User: The target is a DUF4332 domain-containing protein from unclassified Chloroflexota, possibly just one domain of it: MDGLDRLPPRAGGSAAADVRIRALAVWPGLDRKKLARTCGDPVRVARLVERRTALPRESIIGILEGRS

The starting minibinder is: MSEKEIEEVRELFKRLIKAMEEEDIDSMKEVNRQLFEKISLSSFLKGLYVAERYKAEMDKESSPGRREEIKKKKIEELRKLIDEYMKEAKAAQ

Where do they meet?

Expert: Every structure and outcome here is a prediction, with no binding measurements behind it. The binder's helix 2 lies along the target's Ala54–Pro56 loop and the helix bearing Ser59, Gly62 and Ile63. Binder helix 3 covers the target's hydrophobic Val26, Trp27 and Leu55 and reaches its Arg52.

User: What does the first trial, L45I+A56T, do?

Expert: In binder helix 3, Leu45 rests against target Val26 and Ile63, while Ala56 has no steady contact. The pair is computed to be favorable and becomes the running best. Ile45 has no lasting contact, and Thr56 only grazes target Arg52. However, binder Phe44 gains target Ile63, and binder Glu52 gains target Pro28 and a hydrogen bond to the Gly29 backbone, although binder Leu48 loses Trp27. The helix may settle differently, but neither substitution can be credited alone.

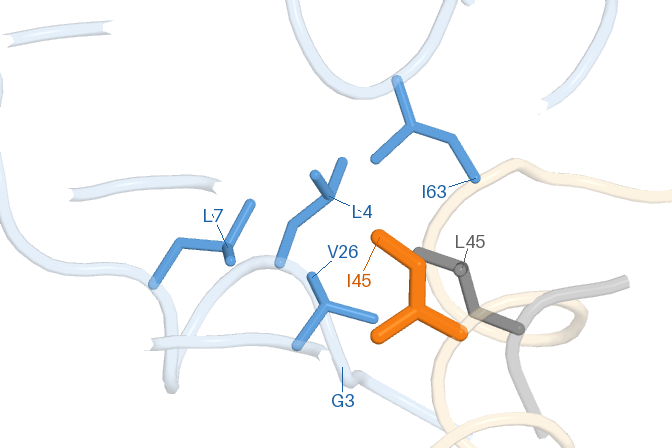
L45I near target Gly3, Val26 and Ile63, with the old side chain gray, the new one orange and target residues blue. Each close-up shows one of several predicted models, with close polar atoms joined by dashes; some don't hold up in repeat predictions, and the text doesn't count them.

User: What about K29G+E52W?

Expert: Binder Lys29, in helix 2, touches target Ala54. Binder Glu52 contacts the target's Trp27–Gly29 stretch and forms a salt bridge with its Arg52. Predicted affinity decreases sharply, and no reliable pose emerges. Tryptophan cannot keep the salt bridge and glycine may loosen the helix, so either could be responsible.

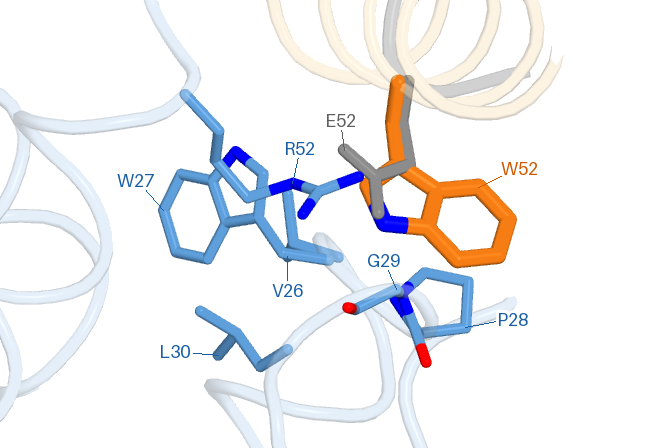
E52W, overlaid on the earlier pose, beside target Trp27, Gly29 and Arg52.

User: And K55Q+L81V?

Expert: Binder Lys55, in helix 3, lies against target Arg52; Leu81, in helix 4, is off the interface. The modelled interaction gets weaker. Gln55 still touches Arg52, but binder Phe44 loses target Ile63. Removing a positive charge beside arginine might seem helpful, though the smaller Val81 could also disturb the binder's own packing.

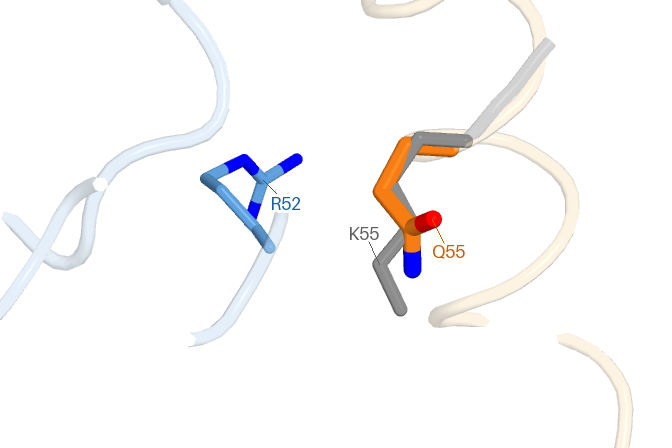
K55Q next to target Arg52.

User: How does K46M+K55D fare?

Expert: This replaces the same Lys55 along with binder Lys46, a helix 3 residue with no steady target contact. The predicted effect is strongly negative, leaving no trustworthy pose. Aspartate could in principle pair with target Arg52, but it also crowds negative charge near binder Glu52. The two substitutions cannot be separated here.

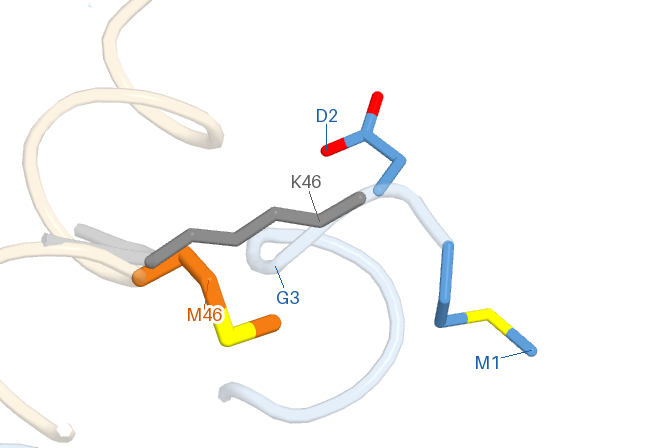
K46M near target Met1, Asp2 and Gly3.

User: What happens with N32V?

Expert: Asn32, in binder helix 2, hydrogen-bonds to the backbone of target Ala54 and touches target Leu55. The substitution is predicted to weaken binding greatly, and the binder has no dependable placement. Valine's side chain cannot form hydrogen bonds, so a polar anchor on this loop is probably lost.

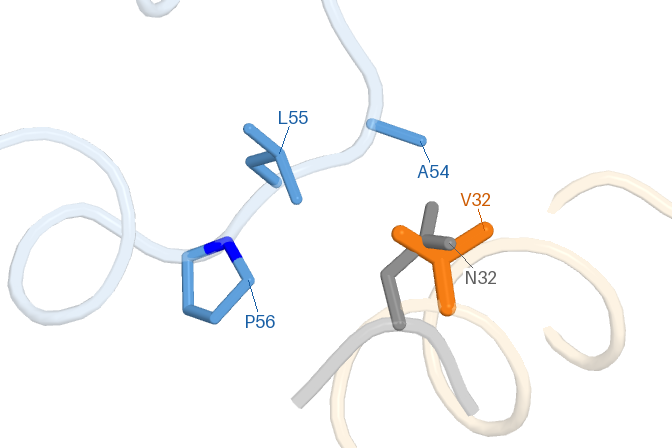
N32V beside target Ala54, Leu55 and Pro56.

User: What does K55M do?

Expert: It swaps the binder lysine lying against target Arg52 for an uncharged chain of similar length. This is computed to be highly unfavorable. Met55 barely reaches Arg52, suggesting that length alone is insufficient and the lysine's charged tip matters.

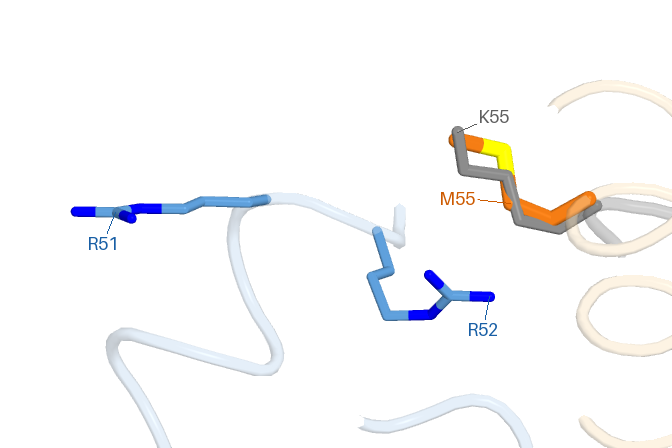
K55M with target Arg51 and Arg52.

User: And K55L?

Expert: The same Arg52 neighbor becomes branched and hydrophobic. The modelled interaction gets much weaker, with no convincing pose. Every replacement so far removes the positive charge, so Lys55 may help organize nearby acidic binder residues such as Glu52.

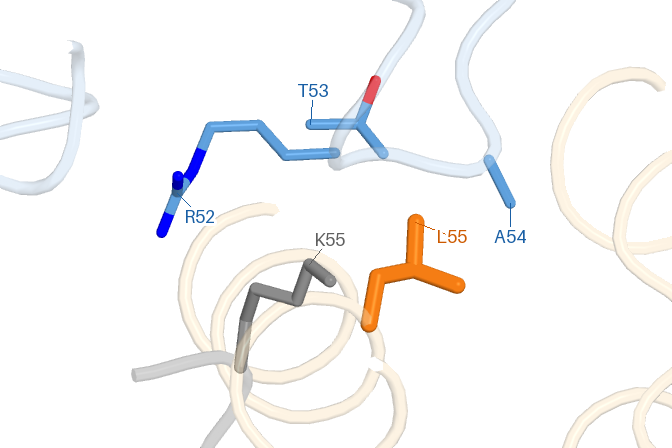
K55L, overlaid on the earlier pose, near target Arg52, Thr53 and Ala54.

User: What about L48I?

Expert: Leu48, in binder helix 3, sits against target Val26 and Leu55. Predicted affinity is essentially unchanged, so the running best stays. Ile48 keeps both contacts and adds Trp27. This hydrophobic patch apparently accepts either shape, and an added contact need not bring a gain.

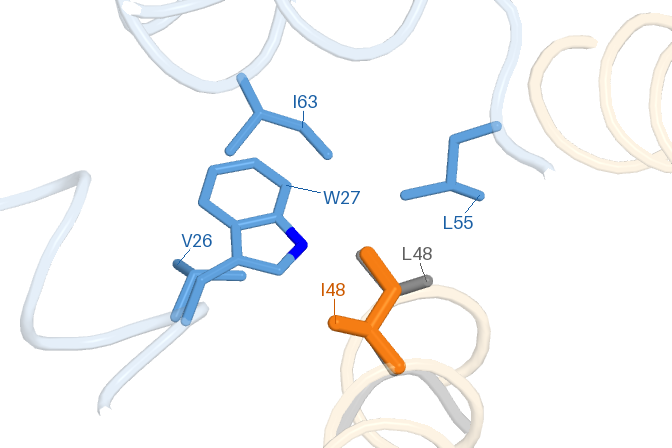
L48I among target Val26, Trp27, Leu55 and Ile63.

User: How does K46I turn out?

Expert: Binder Lys46 has no persistent partner on the target. Even so, the predicted effect is severely negative, and no credible pose remains. The contacts do not explain this, though the lysine might offer loose electrostatic attraction to nearby target Asp2.

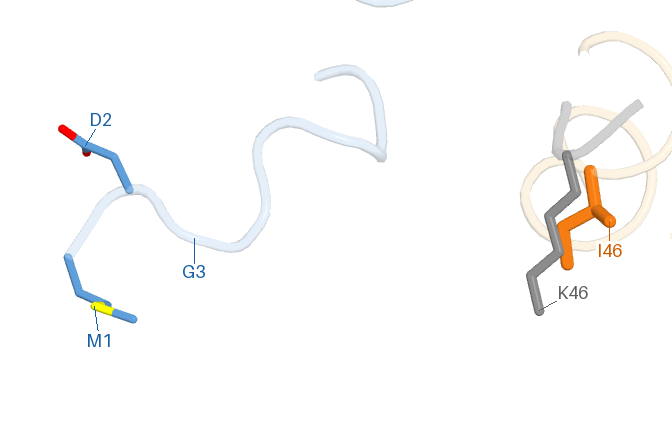
K46I near target Met1, Asp2 and Gly3.

User: What comes of M28K+I82L?

Expert: Binder Met28, in helix 2, touches target Ala54, while Ile82, in helix 4, makes no steady contact. Together the substitutions are predicted to weaken binding substantially. Lys28 still meets Ala54, and binder Ile25 joins it, so lost contacts are not the explanation. A charge beside alanine or altered packing within the binder could be the cost.

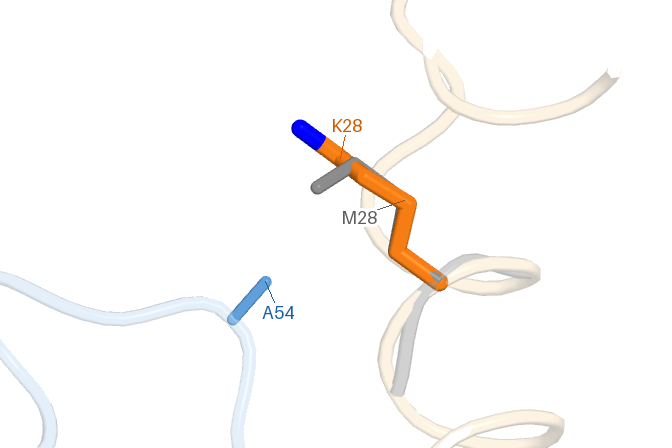
M28K beside target Ala54.

User: And K46L?

Expert: This again replaces binder Lys46, which holds no steady contact. Predicted affinity decreases steeply, and the pose becomes uncertain. Leucine suits helices better than isoleucine does, so the shared problem is more likely the exchange of a charged side chain for a hydrophobic one.

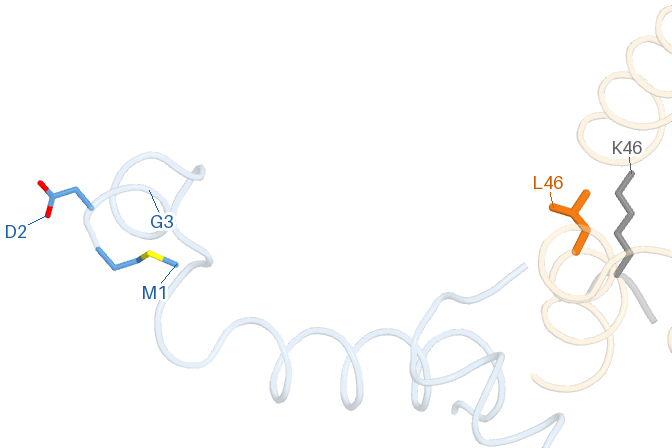
K46L near target Met1, Asp2 and Gly3.

User: What does S43A+D59E do?

Expert: Both sit in binder helix 3, where Ser43 has no lasting target contact and Asp59 forms a salt bridge with target Arg52. The predicted effect is neutral, and the pair is not kept. Ala43 gains no contact and Glu59 preserves the bridge, suggesting that either acid can serve.

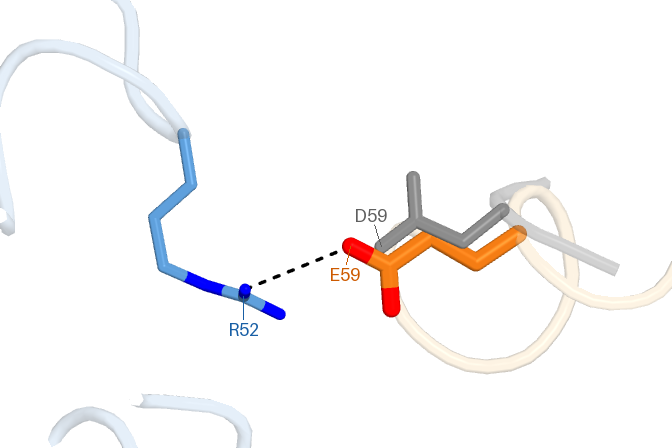
D59E next to target Arg52.

User: What about E52R+K55T?

Expert: Binder Glu52 holds the target's Trp27–Gly29 stretch and pairs with target Arg52, which binder Lys55 also touches. The combination is computed to be very unfavorable and yields no reliable pose. Charge reversal probably turns attraction into repulsion, but losing Lys55 could account for the drop too.

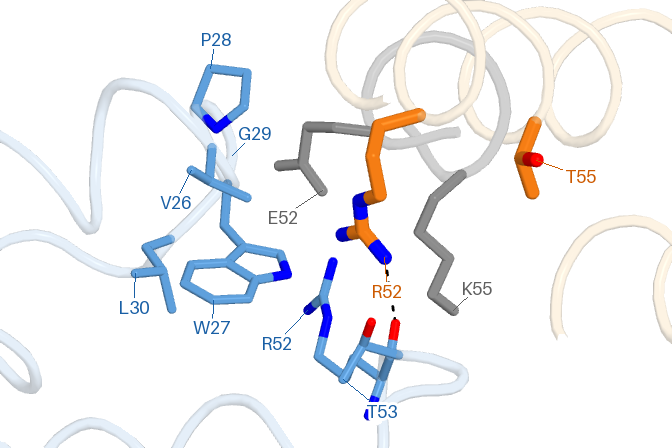
E52R+K55T near target Trp27, Gly29 and Arg52.

User: How does L48V fare?

Expert: Binder Leu48 contacts target Val26 and Leu55. With valine the modelled interaction gets stronger, making this the running best. Val48 keeps Leu55 and trades Val26 for Trp27. Since isoleucine also reaches Trp27 without benefit, the smaller size probably matters, perhaps letting the helix sit more snugly.

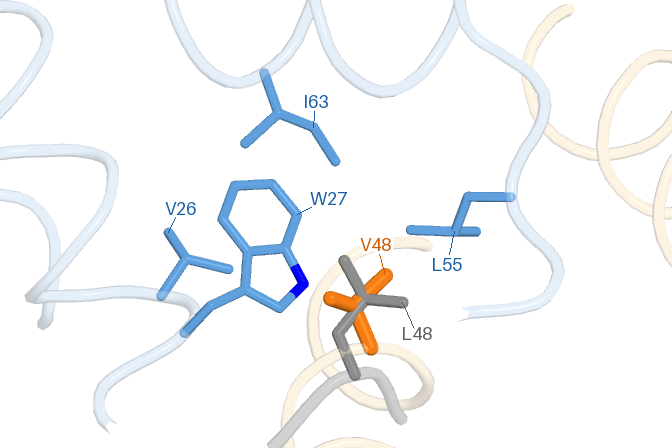
L48V among target Val26, Trp27, Leu55 and Ile63.

User: And K73A+L78I?

Expert: Lys73 and Leu78 belong to binder helix 4, away from the target. Predicted affinity holds about level, and neither substitution is carried forward. The new residues also make no contact, and binder Leu41 picks up target Ser68 without evident benefit.

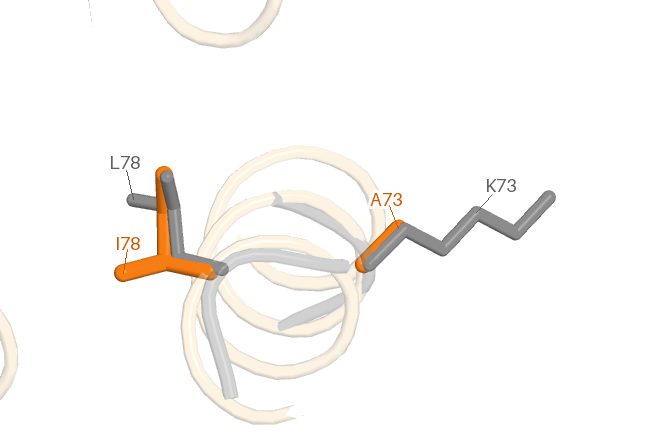
K73A+L78I, with no target residue close enough to draw.

User: What happens with M58L+K73A?

Expert: Neither binder Met58, in helix 3, nor Lys73 steadily touches the target. The pair is computed to be roughly neutral and is set aside. Both replacements suit helices and stay off the interface, which may explain the tolerance.

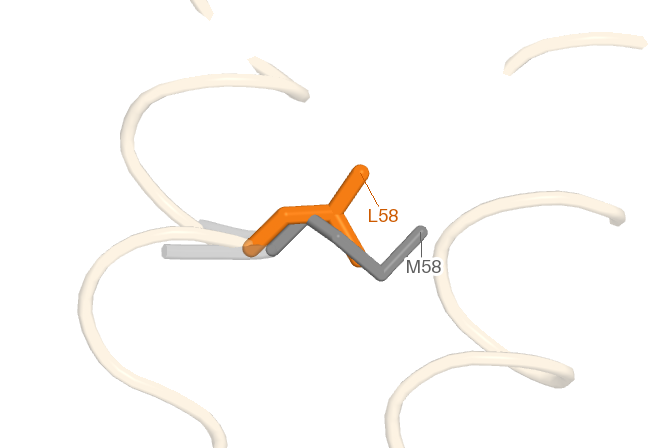
M58L, with no target residue nearby.

User: What about E23D+M86L?

Expert: Glu23 lies in a binder loop and Met86 in helix 4, both clear of the target. The modelled interaction stays much the same, as does the running best. Binder Leu41 again gains target Ser68, but these conservative replacements make no contacts themselves.

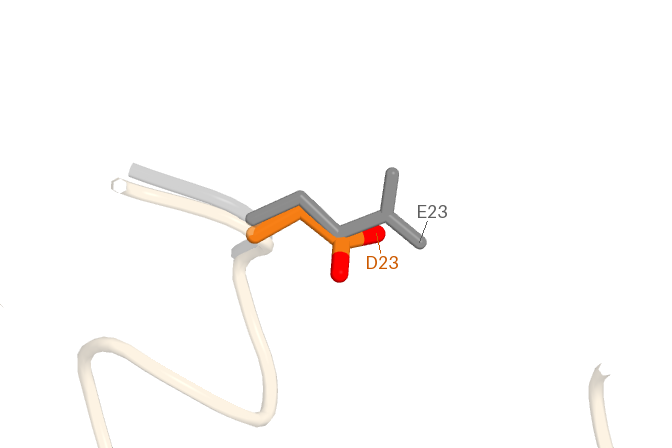
E23D, with no target residue in range.

User: And M86L alone?

Expert: Binder Met86 has no target partner to lose. The predicted effect is negligible, and the substitution is not retained. Leu86 is equally uninvolved, so either hydrophobic residue seems acceptable.

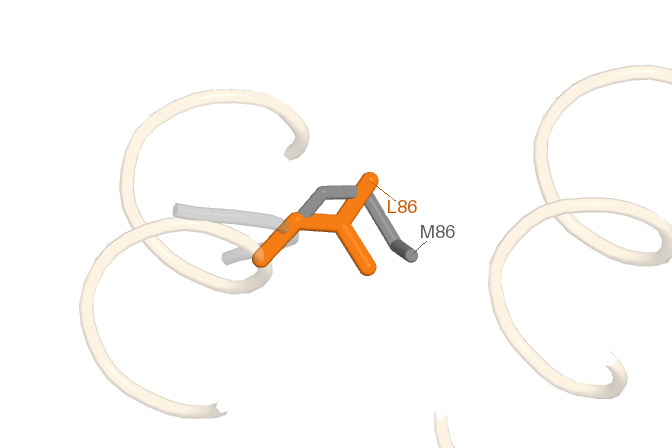
M86L, with no target residue close by.

User: What does F36Y+V48W do?

Expert: Phe36, in binder helix 2, lies against target Ser59, Gly62 and Arg67, and has a backbone hydrogen bond to Arg67. Binder Val48 touches target Trp27 and Leu55. The pair is predicted to weaken binding drastically, with no dependable pose. Tryptophan may overfill a spot that suits valine, although tyrosine's added hydroxyl could also interfere.

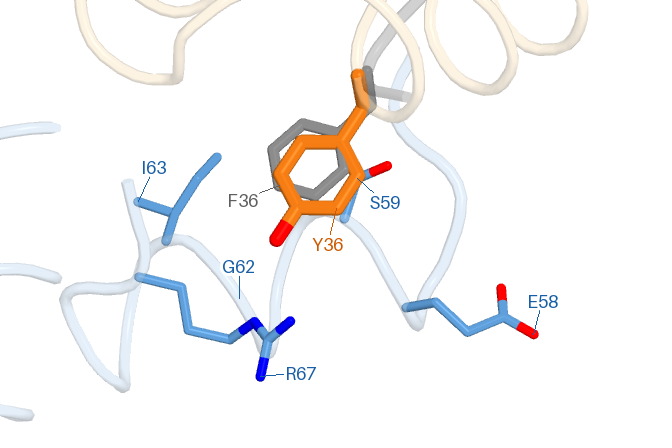
F36Y near target Ser59, Gly62 and Arg67.

User: Which design is best overall?

Expert: The one carrying L45I+L48V+A56T, whose predicted affinity increases greatly over the start and whose interface is modelled with confidence: MSEKEIEEVRELFKRLIKAMEEEDIDSMKEVNRQLFEKISLSSFIKGVYVAERYKTEMDKESSPGRREEIKKKKIEELRKLIDEYMKEAKAAQ

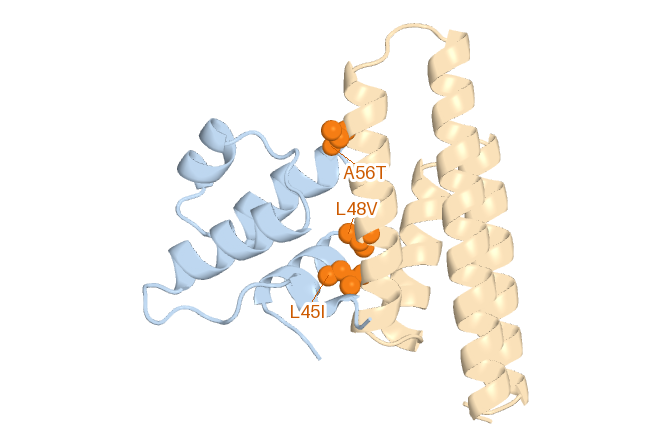
The final complex, with the target pale blue, the binder pale orange and side chains that differ from the start as orange spheres.

User: What does this target want from a binder?

Expert: The predictions favor a hydrophobic center with compact side chains. Binder Val48 fits against target Trp27 and Leu55, and binder Phe44 covers target Leu55 and Ile63. Binder Leu41, Ser42, Ile45 and Tyr49 meet the target's N-terminal helix, with Tyr49 hydrogen-bonding to the Gly3 backbone. Ile45 and Thr56 are supported only as a pair.

On helix 2, the predictions favor Asn32 as a hydrogen-bonding partner for the target's Ala54 backbone. Binder Met28, Lys29 and Arg33 line that loop, and aromatic Phe36 covers target Ser59 and Gly62. Around target Arg52, the preferred binder arrangement is glutamate at 52, either acid at 59 and lysine at 55.

The clearest things to avoid, by prediction, are valine at binder position 32 and hydrophobic replacements for Lys46 or Lys55, even though Lys46 has no steady contact. Removing the acid at 52 or placing tryptophan at 48 also looks risky, though those substitutions appear only in combinations.